# Substitutions in a minibinder against a FAS1-like dehydratase domain

The surface covered by the binder is largely hydrophobic, formed by helices and an adjoining strand, with aromatic and aliphatic side chains set among a few polar ones. It belongs to a FAS1-like dehydratase domain-containing protein from Pseudomonadota.

Target sequence: MNATPTPAELSDAEVERFLAGMVGPAGRPERMAIEAGAARRMALALDNHDPVHYDREVALSRGYRGVVAPWPLLWLVYFTCNDPDVHHDFPFGKALVHGQDGYEFFEPMIVGDVVTMRMEIVEARLKHGKSGRLGQIVERRSFVNQYGQLCANLTTTLFRR

Starting binder, 63 residues: MITYDIIFIKAKDEEDAEKIIKEFKEKGITPFGLPLEEYKIAPFPIKGKEIGILLVKEKEEEQ

Structure prediction before any mutation:
Amino acid sequence: MNATPTPAELSDAEVERFLAGMVGPAGRPERMAIEAGAARRMALALDNHDPVHYDREVALSRGYRGVVAPWPLLWLVYFTCNDPDVHHDFPFGKALVHGQDGYEFFEPMIVGDVVTMRMEIVEARLKHGKSGRLGQIVERRSFVNQYGQLCANLTTTLFRR
Amino acid sequence: MITYDIIFIKAKDEEDAEKIIKEFKEKGITPFGLPLEEYKIAPFPIKGKEIGILLVKEKEEEQ
């Protein structure tokens, strides 16, 4: 609705109020099926030759439900499921800088699973850097399989300027 | 426990991805100045023509 104001036009208090309002569940939950080809391509690209990522009988013999996707495949789920419109009303400029990530791993993602990603903004703070004001946004994404089991949490820190 | 240091870059298409990867290999460093050889490079298709590029380093997390 409103034009995006420049950082110089908003007081620190106004920015902090907007940021505080961002905290909470955000975006639409979306889901993706874990495909064997994707798991295999990721494992090969990572030079990971553990047969658990390729061979169903080996995976079953080790107690898994099927072929195990390597954990970095989480990022394919991210890119497939992420809602790009979450920050469209941000009061700063258009730059988005990706910072560090944190991972928590629980149940493996198994080929054939349908994994749902949900996102929450858990922290949004005003920071003052050398080049001016920054919005620091911490997002947490949960990845849950079709059985309701938590597979992973991904925490990302982003900066808007 | 195994965790990761992952840098991701989104490329517009395969040609852009190849250019980006070539630049990383020529420079020998990540965008954050760390030795590229410590990272595996994993390109993968995403939506449309876009390519995701992961630079992946496995780490052991202290318990």

The binder meets this surface with three strands. All structures are modeled, and every statement about binding is a prediction drawn from them, not a measurement. Each step alters the running best, initially the starting design.

## Step 1: I6R, K40R and F44M

In the I6R/K40R/F44M variant, the binder's predicted hold on the target is weaker. Originally, binder Ile6 lies against target Pro72, Trp75 and Tyr103, Lys40 against target Leu46, and Phe44 against target Met42, Leu76 and Phe79. The variant cannot be placed reliably, so a cost from adding charge or removing a ring among these nonpolar groups is only an inference.

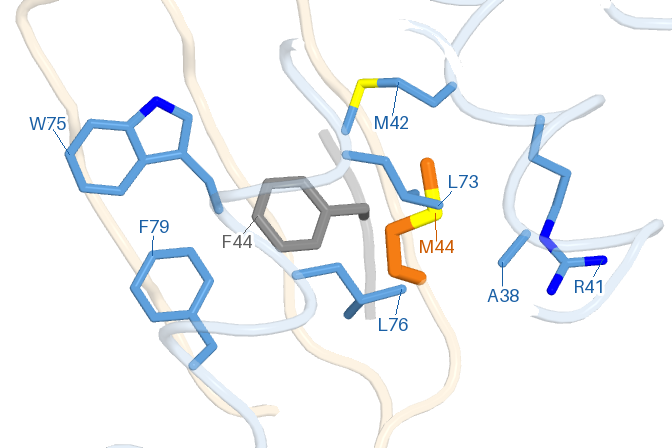
F44M near target Met42, Leu76 and Phe79, with the old side chain gray, the new one orange and target residues blue. Throughout, dashed lines are the polar contacts of just the one model drawn; some don't hold up in repeat predictions, and the text doesn't count them.

## Step 2: I2V and K49D

Once I2V and K49D are made, the binder is predicted to grip more loosely than the running best. Binder Ile2 only grazes target Phe105, and Lys49, in a binder loop, has no lasting partner. The variant's position is uncertain, and these sparse contacts do not explain the decline.

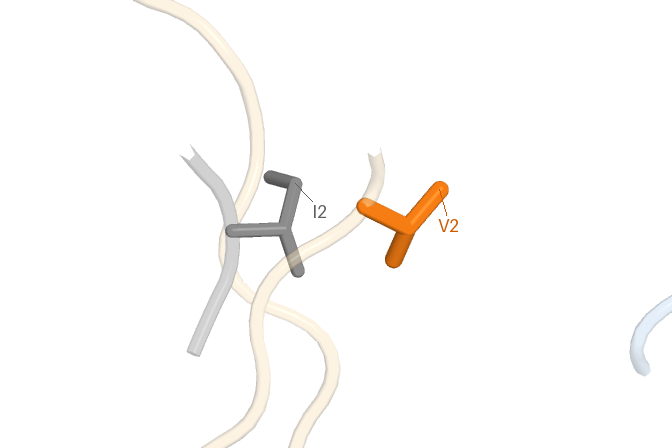
I2V, with no target residue near enough to draw.

## Step 3: I6L, I46T and L54I

In the I6L/I46T/L54I variant, modeled recognition of the target is far poorer. Binder Ile6 and Leu54 both originally touch target Trp75, while binder Ile46 rests on target Phe79. Altered branching and added polarity may spoil this fit, but no dependable model of the complex emerges. The starting design remains the running best.

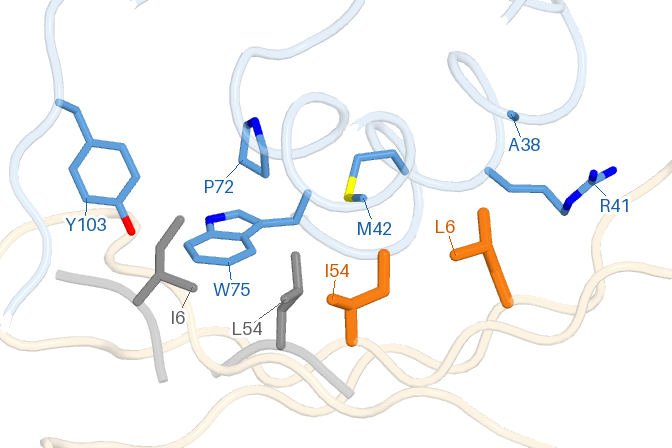
L54I and I6L near target Met42, Pro72, Trp75 and Tyr103.

## Step 4: F8A, G52L and V56I

Predicted affinity for the F8A/G52L/V56I variant goes up sharply, and it becomes the running best. On the binder's first strand, Phe8 touches target Trp75, Phe79 and His98, whereas Ala8 keeps only Phe79. On its third strand, Leu52 reaches target Leu76 and Phe79, where glycine had no stable contact, and Ile56 adds target Met42 to Leu46 and Pro72. Binder Thr3 and Tyr4 also engage target Tyr103, with Tyr4 forming a backbone hydrogen bond. Redistributing hydrophobic bulk probably seats the sheet better, despite some packing lost at binder Ile46 and Leu54.

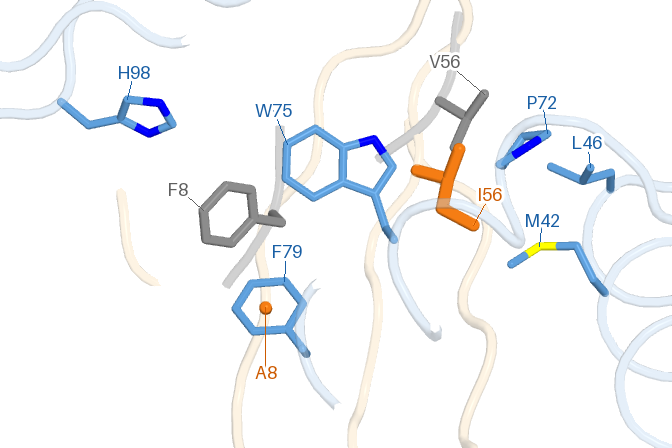
V56I and F8A near target Met42, Leu46, Pro72, Trp75 and Phe79.

## Step 5: F24H and P43V

Given F24H and P43V, the variant is expected to surpass the running best in binding, and both are carried forward. Position 24, in a binder helix, has no persistent target contact before or after. On the binder's second strand, Pro43 only brushes target Arg41, but Val43 makes a backbone hydrogen bond to it, while Tyr4 loses its bond to target Tyr103. Valine suits a strand and supplies the amide hydrogen that proline lacks, a plausible explanation, although neither substitution is tested alone.

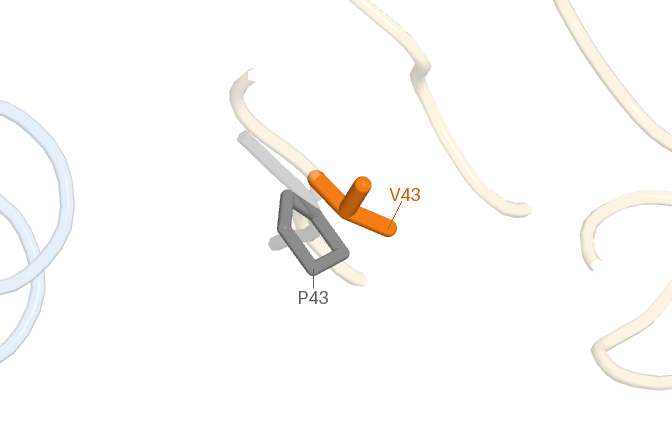
P43V, shown without target residues.

## Step 6: I56V

In the I56V variant, the binder's computed hold is weaker, so isoleucine stays. Valine retains target Leu46 and Pro72 but no longer reaches Met42. This reversion isolates part of step 4 and suggests that isoleucine's extra carbon usefully fills space beside the methionine.

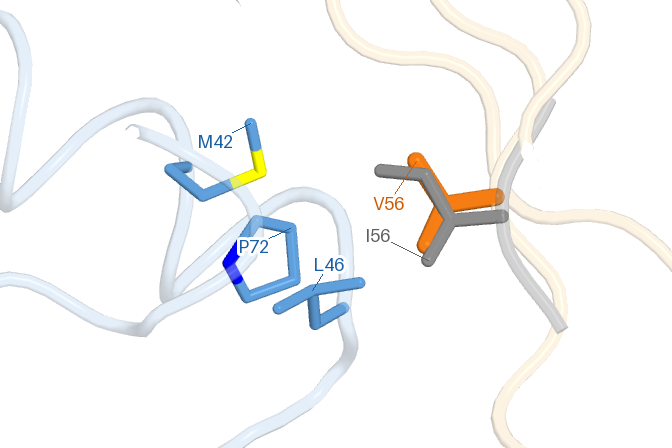
I56V beside target Met42, Leu46 and Pro72.

## Step 7: I46Q

Once I46Q is made, the binder is predicted to grip more tightly, and the variant becomes the running best. Binder Ile46, on the second strand, by now only skims target Leu76 and Thr80, whereas glutamine hydrogen-bonds to Thr80. An amide seems a better partner for that hydroxyl-bearing residue. Other gains may contribute: binder Met1 meets target Tyr103, Tyr4 recovers its backbone bond there, and binder Leu54 touches target Phe79.

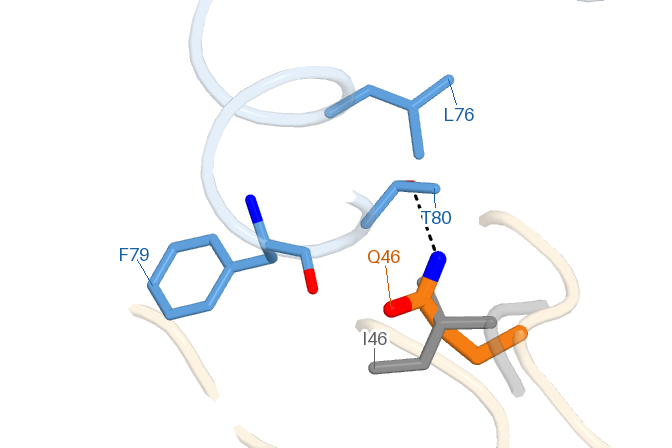
I46Q beside target Leu76, Phe79 and Thr80.

## Step 8: I41F, V43Q and F44V

In the I41F/V43Q/F44V variant, predicted recognition is much poorer than in the running best. Binder Phe44 nestles among target Ala38, Arg41, Met42, Leu73 and Leu76, of which valine reaches only Ala38 and Leu76. Binder position 41 remains peripheral and position 43 keeps its backbone bond, so an underfilled pocket is the likeliest cause. A new salt bridge from binder Glu14 to target Arg41 does not compensate.

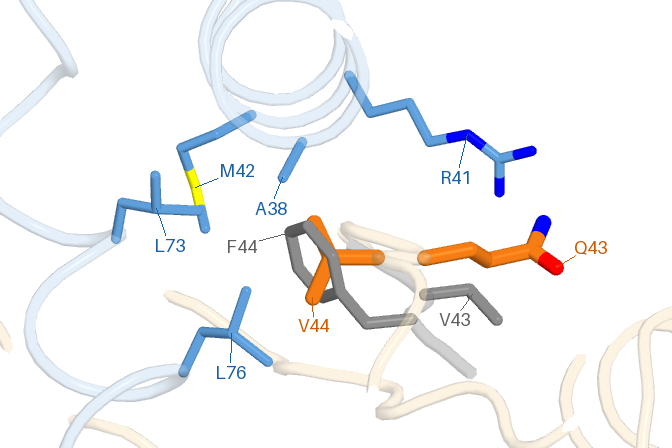
F44V and V43Q near target Ala38, Arg41, Met42, Leu73 and Leu76.

## Step 9: I2F and K40F

Predicted affinity for the I2F/K40F variant drops steeply. Binder position 2 still only grazes target Phe105, while Phe40 adds target Ala45 to the lysine's contact with Leu46. However, binder Tyr4 leaves target Trp71 and Phe105, and binder Leu52 leaves target Leu76. The added bulk may disturb more valuable packing elsewhere.

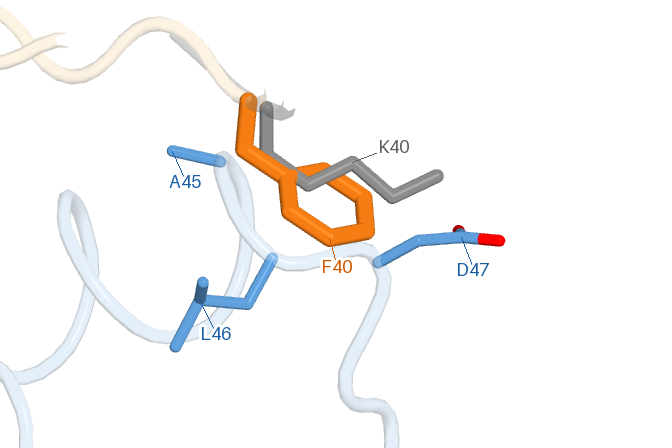
K40F beside target Ala45, Leu46 and Asp47.

## Step 10: I41T

Given I41T, the variant is expected to fall short of the running best in binding. Both side chains at this second-strand position make only glancing contact with target Ala45, so the contacts leave the result unexplained.

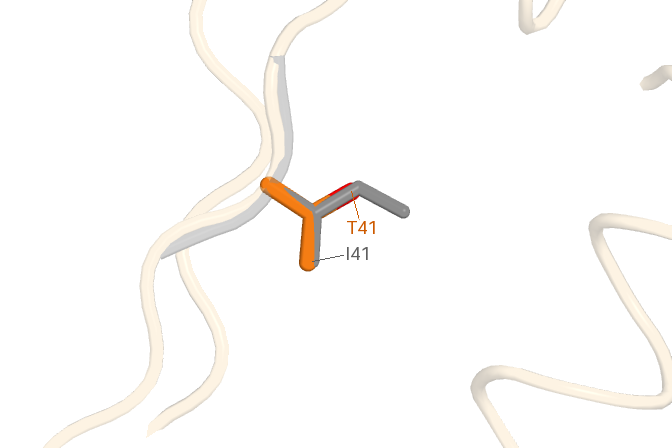
I41T, with no target residue within drawing range.

## Step 11: A8F

In the A8F variant, the binder's modeled hold is much weaker. The restored ring touches target Trp75, Tyr78 and Phe79, where alanine meets only Phe79, and binder Lys40 gains a salt bridge to target Asp47. Yet binder Gln46 loses its bond to target Thr80, and Tyr4 parts from target Trp71 and Phe105. With binder Leu52 already against Phe79, there may be too little room for a ring.

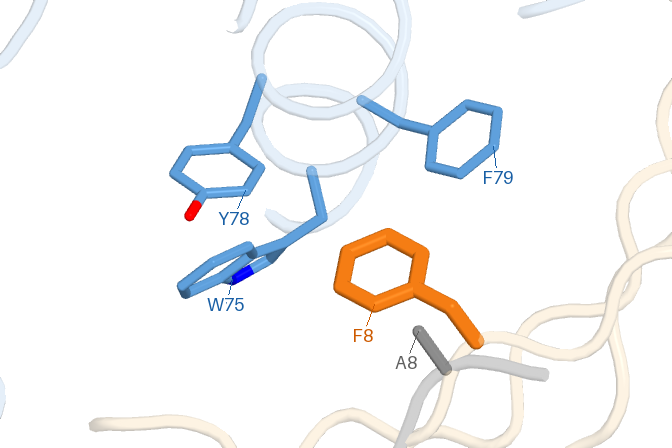
A8F beside target Trp75, Tyr78 and Phe79.

## Step 12: A8W, K10Q and F44W

Once A8W, K10Q and F44W are made, the binder is predicted to grip far more loosely. Its Trp8 adds target Trp75, its Gln10 settles against target Phe79, and its Trp44 keeps the phenylalanine's partners. Meanwhile, target Tyr103 loses the packing of binder Met1 and Thr3 and the backbone bond from Tyr4. Larger rings may displace the first strand, though their separate effects are unknown.

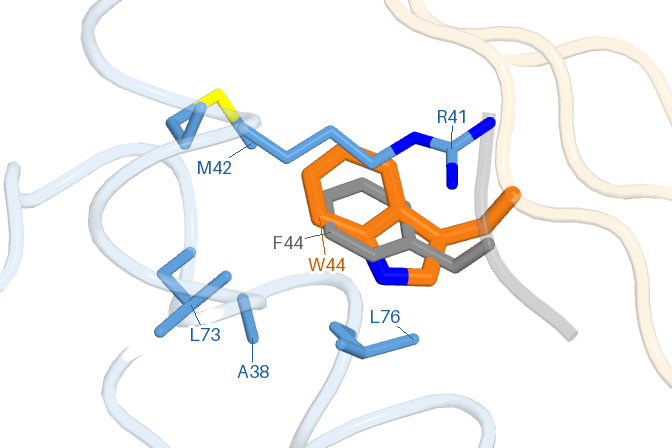
F44W among target Ala38, Arg41, Met42, Leu73 and Leu76.

## Step 13: L52V

In the L52V variant, computed recognition is far poorer. Leucine spans target Leu76 and Phe79, but valine reaches only Leu76, and binder Tyr4 loses target Trp71 and Phe105. Hydrophobicity alone appears insufficient here without the length to bridge both helix residues.

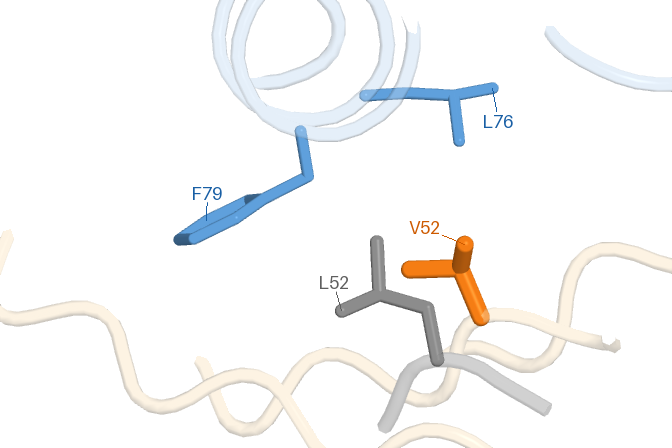
L52V beside target Leu76 and Phe79.

## Step 14: F44Y, Q46N and I56V

Predicted affinity for the F44Y/Q46N/I56V variant goes down markedly. Binder Tyr44 loses target Ala38 and Leu73, the shorter Asn46 misses the bond to target Thr80, and Val56 gives up target Met42. Contacts with target Tyr103 also shift toward binder Ile6. Only I56V is known to be unfavorable alone, but a hydroxyl in a mostly nonpolar pocket and a shortened amide could add to the cost.

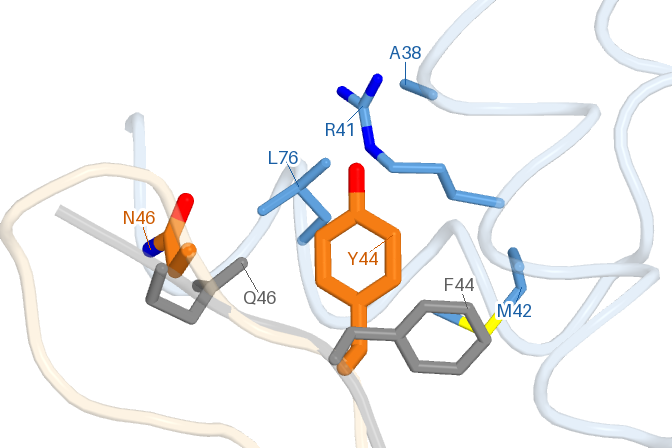
F44Y and Q46N near target Ala38, Arg41, Met42 and Leu76, with the old binder laid onto the new pose.

## Step 15: Y4Q, F44Q and Q46N

Given Y4Q, F44Q and Q46N, the variant is expected to fall far short of the running best. Binder Tyr4 contacts target Trp71, Pro72, Tyr103 and Phe105, and glutamine holds none of them steadily. Binder Gln44 hydrogen-bonds to target Arg41 and the Ala38 backbone but packs less widely, while Asn46 merely brushes target Thr80. The new polar bonds seem a poor exchange for buried aromatic surface.

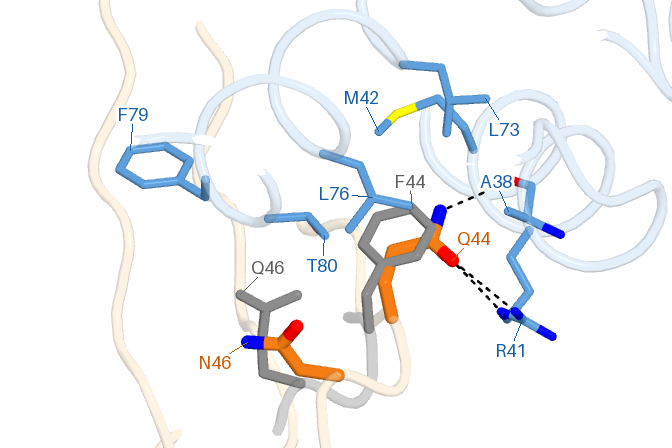
F44Q and Q46N near target Ala38, Arg41, Leu76 and Thr80.

## Step 16: T3K, V43D and I56F

In the T3K/V43D/I56F variant, the predicted hold is far weaker. Binder Lys3 stays against target Tyr103, and Asp43 adds a salt bridge to its backbone bond with target Arg41. Binder Phe56, however, keeps target Met42 while losing Leu46 and Pro72. The whole binder shifts, drawing its Tyr4 off target Tyr103 and Phe105, perhaps because the ring is too large for isoleucine's place.

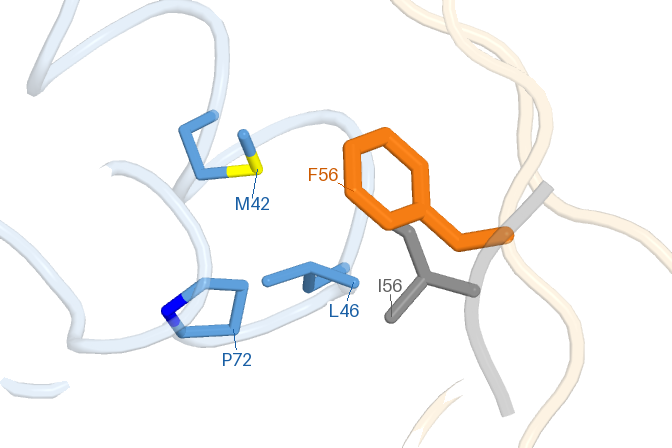
I56F beside target Met42, Leu46 and Pro72.

## Step 17: K40I, F44Y and L54F

Once K40I, F44Y and L54F are made, the binder is expected to grip much more loosely. Beforehand, its Lys40 lies on target Leu46, its Phe44 fills the pocket between helices, and its Leu54 meets target Trp75 and Phe79. Enlarging the latter two binder residues may crowd the interface, but without a trustworthy placement this remains conjecture.

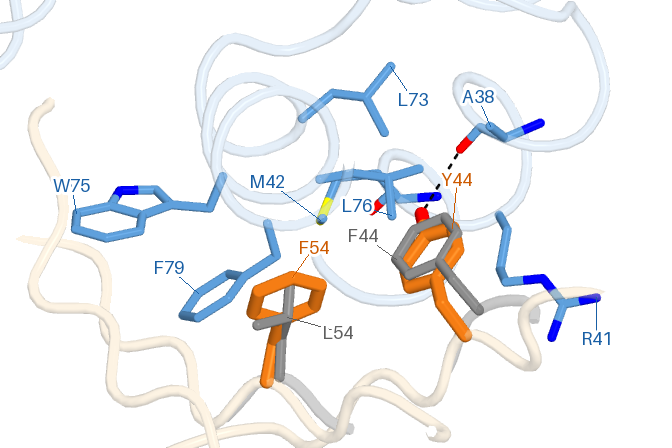
F44Y and L54F near target Met42, Trp75, Leu76 and Phe79.

## Step 18: T3D

In the T3D variant, predicted recognition is much poorer. Aspartate, like threonine, rests against target Tyr103, although neighboring binder Tyr4 loses target Trp71. Repulsion from nearby target Asp101 is possible, but the contacts alone hardly account for so large a decline.

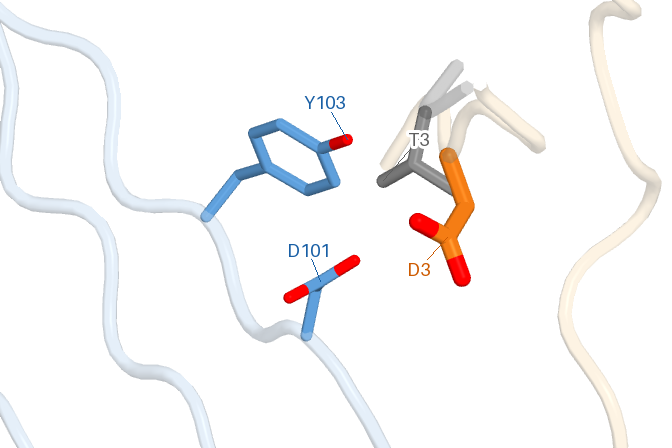
T3D beside target Asp101 and Tyr103.

## The resulting design

The overall best is the design from step 7, carrying F8A, F24H, P43V, I46Q, G52L and V56I. Its interface is modeled with confidence, and it is predicted to bind far better than the starting design.

Final sequence: MITYDIIAIKAKDEEDAEKIIKEHKEKGITPFGLPLEEYKIAVFPQKGKEILILLIKEKEEEQ

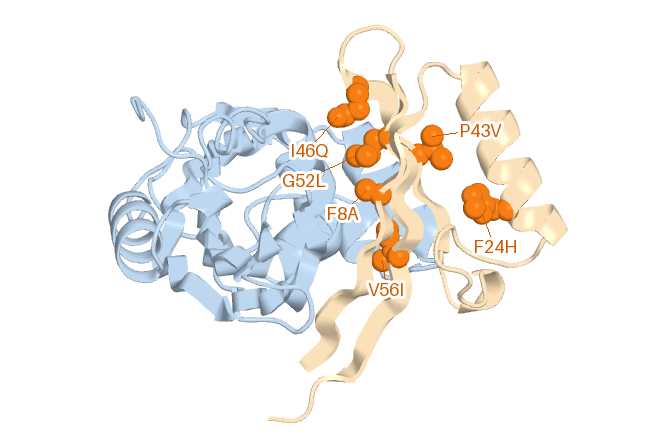
The final complex, with the target pale blue, the binder pale orange and side chains that differ from the start as orange spheres.

## What the target asks of a binder

The predictions favor a sheet with two aromatic anchors. Binder Tyr4 lies against target Trp71, Pro72, Tyr103 and Phe105, and its packing erodes in many of the poorest variants. Binder Phe44 fills the pocket around target Met42, Leu73 and Leu76. Every variant replacing either anchor fares worse, though always with other substitutions present.

Around these anchors, the models favor closely sized aliphatic side chains: alanine at binder position 8, leucine at 52 to span target Leu76 and Phe79, and isoleucine at 56 to reach target Met42. Binder Leu54 covers target Trp75 and Phe79 but is never varied alone. The preferred polar contacts are binder Gln46 to target Thr80 and, less certainly, a backbone bond from binder Val43 to target Arg41.

The predictions argue against large rings at binder position 8, valine at 52 or 56, aspartate at 3 and threonine at 41. Extra bulk or a new salt bridge brings no predicted net gain in the variants where established packing is lost.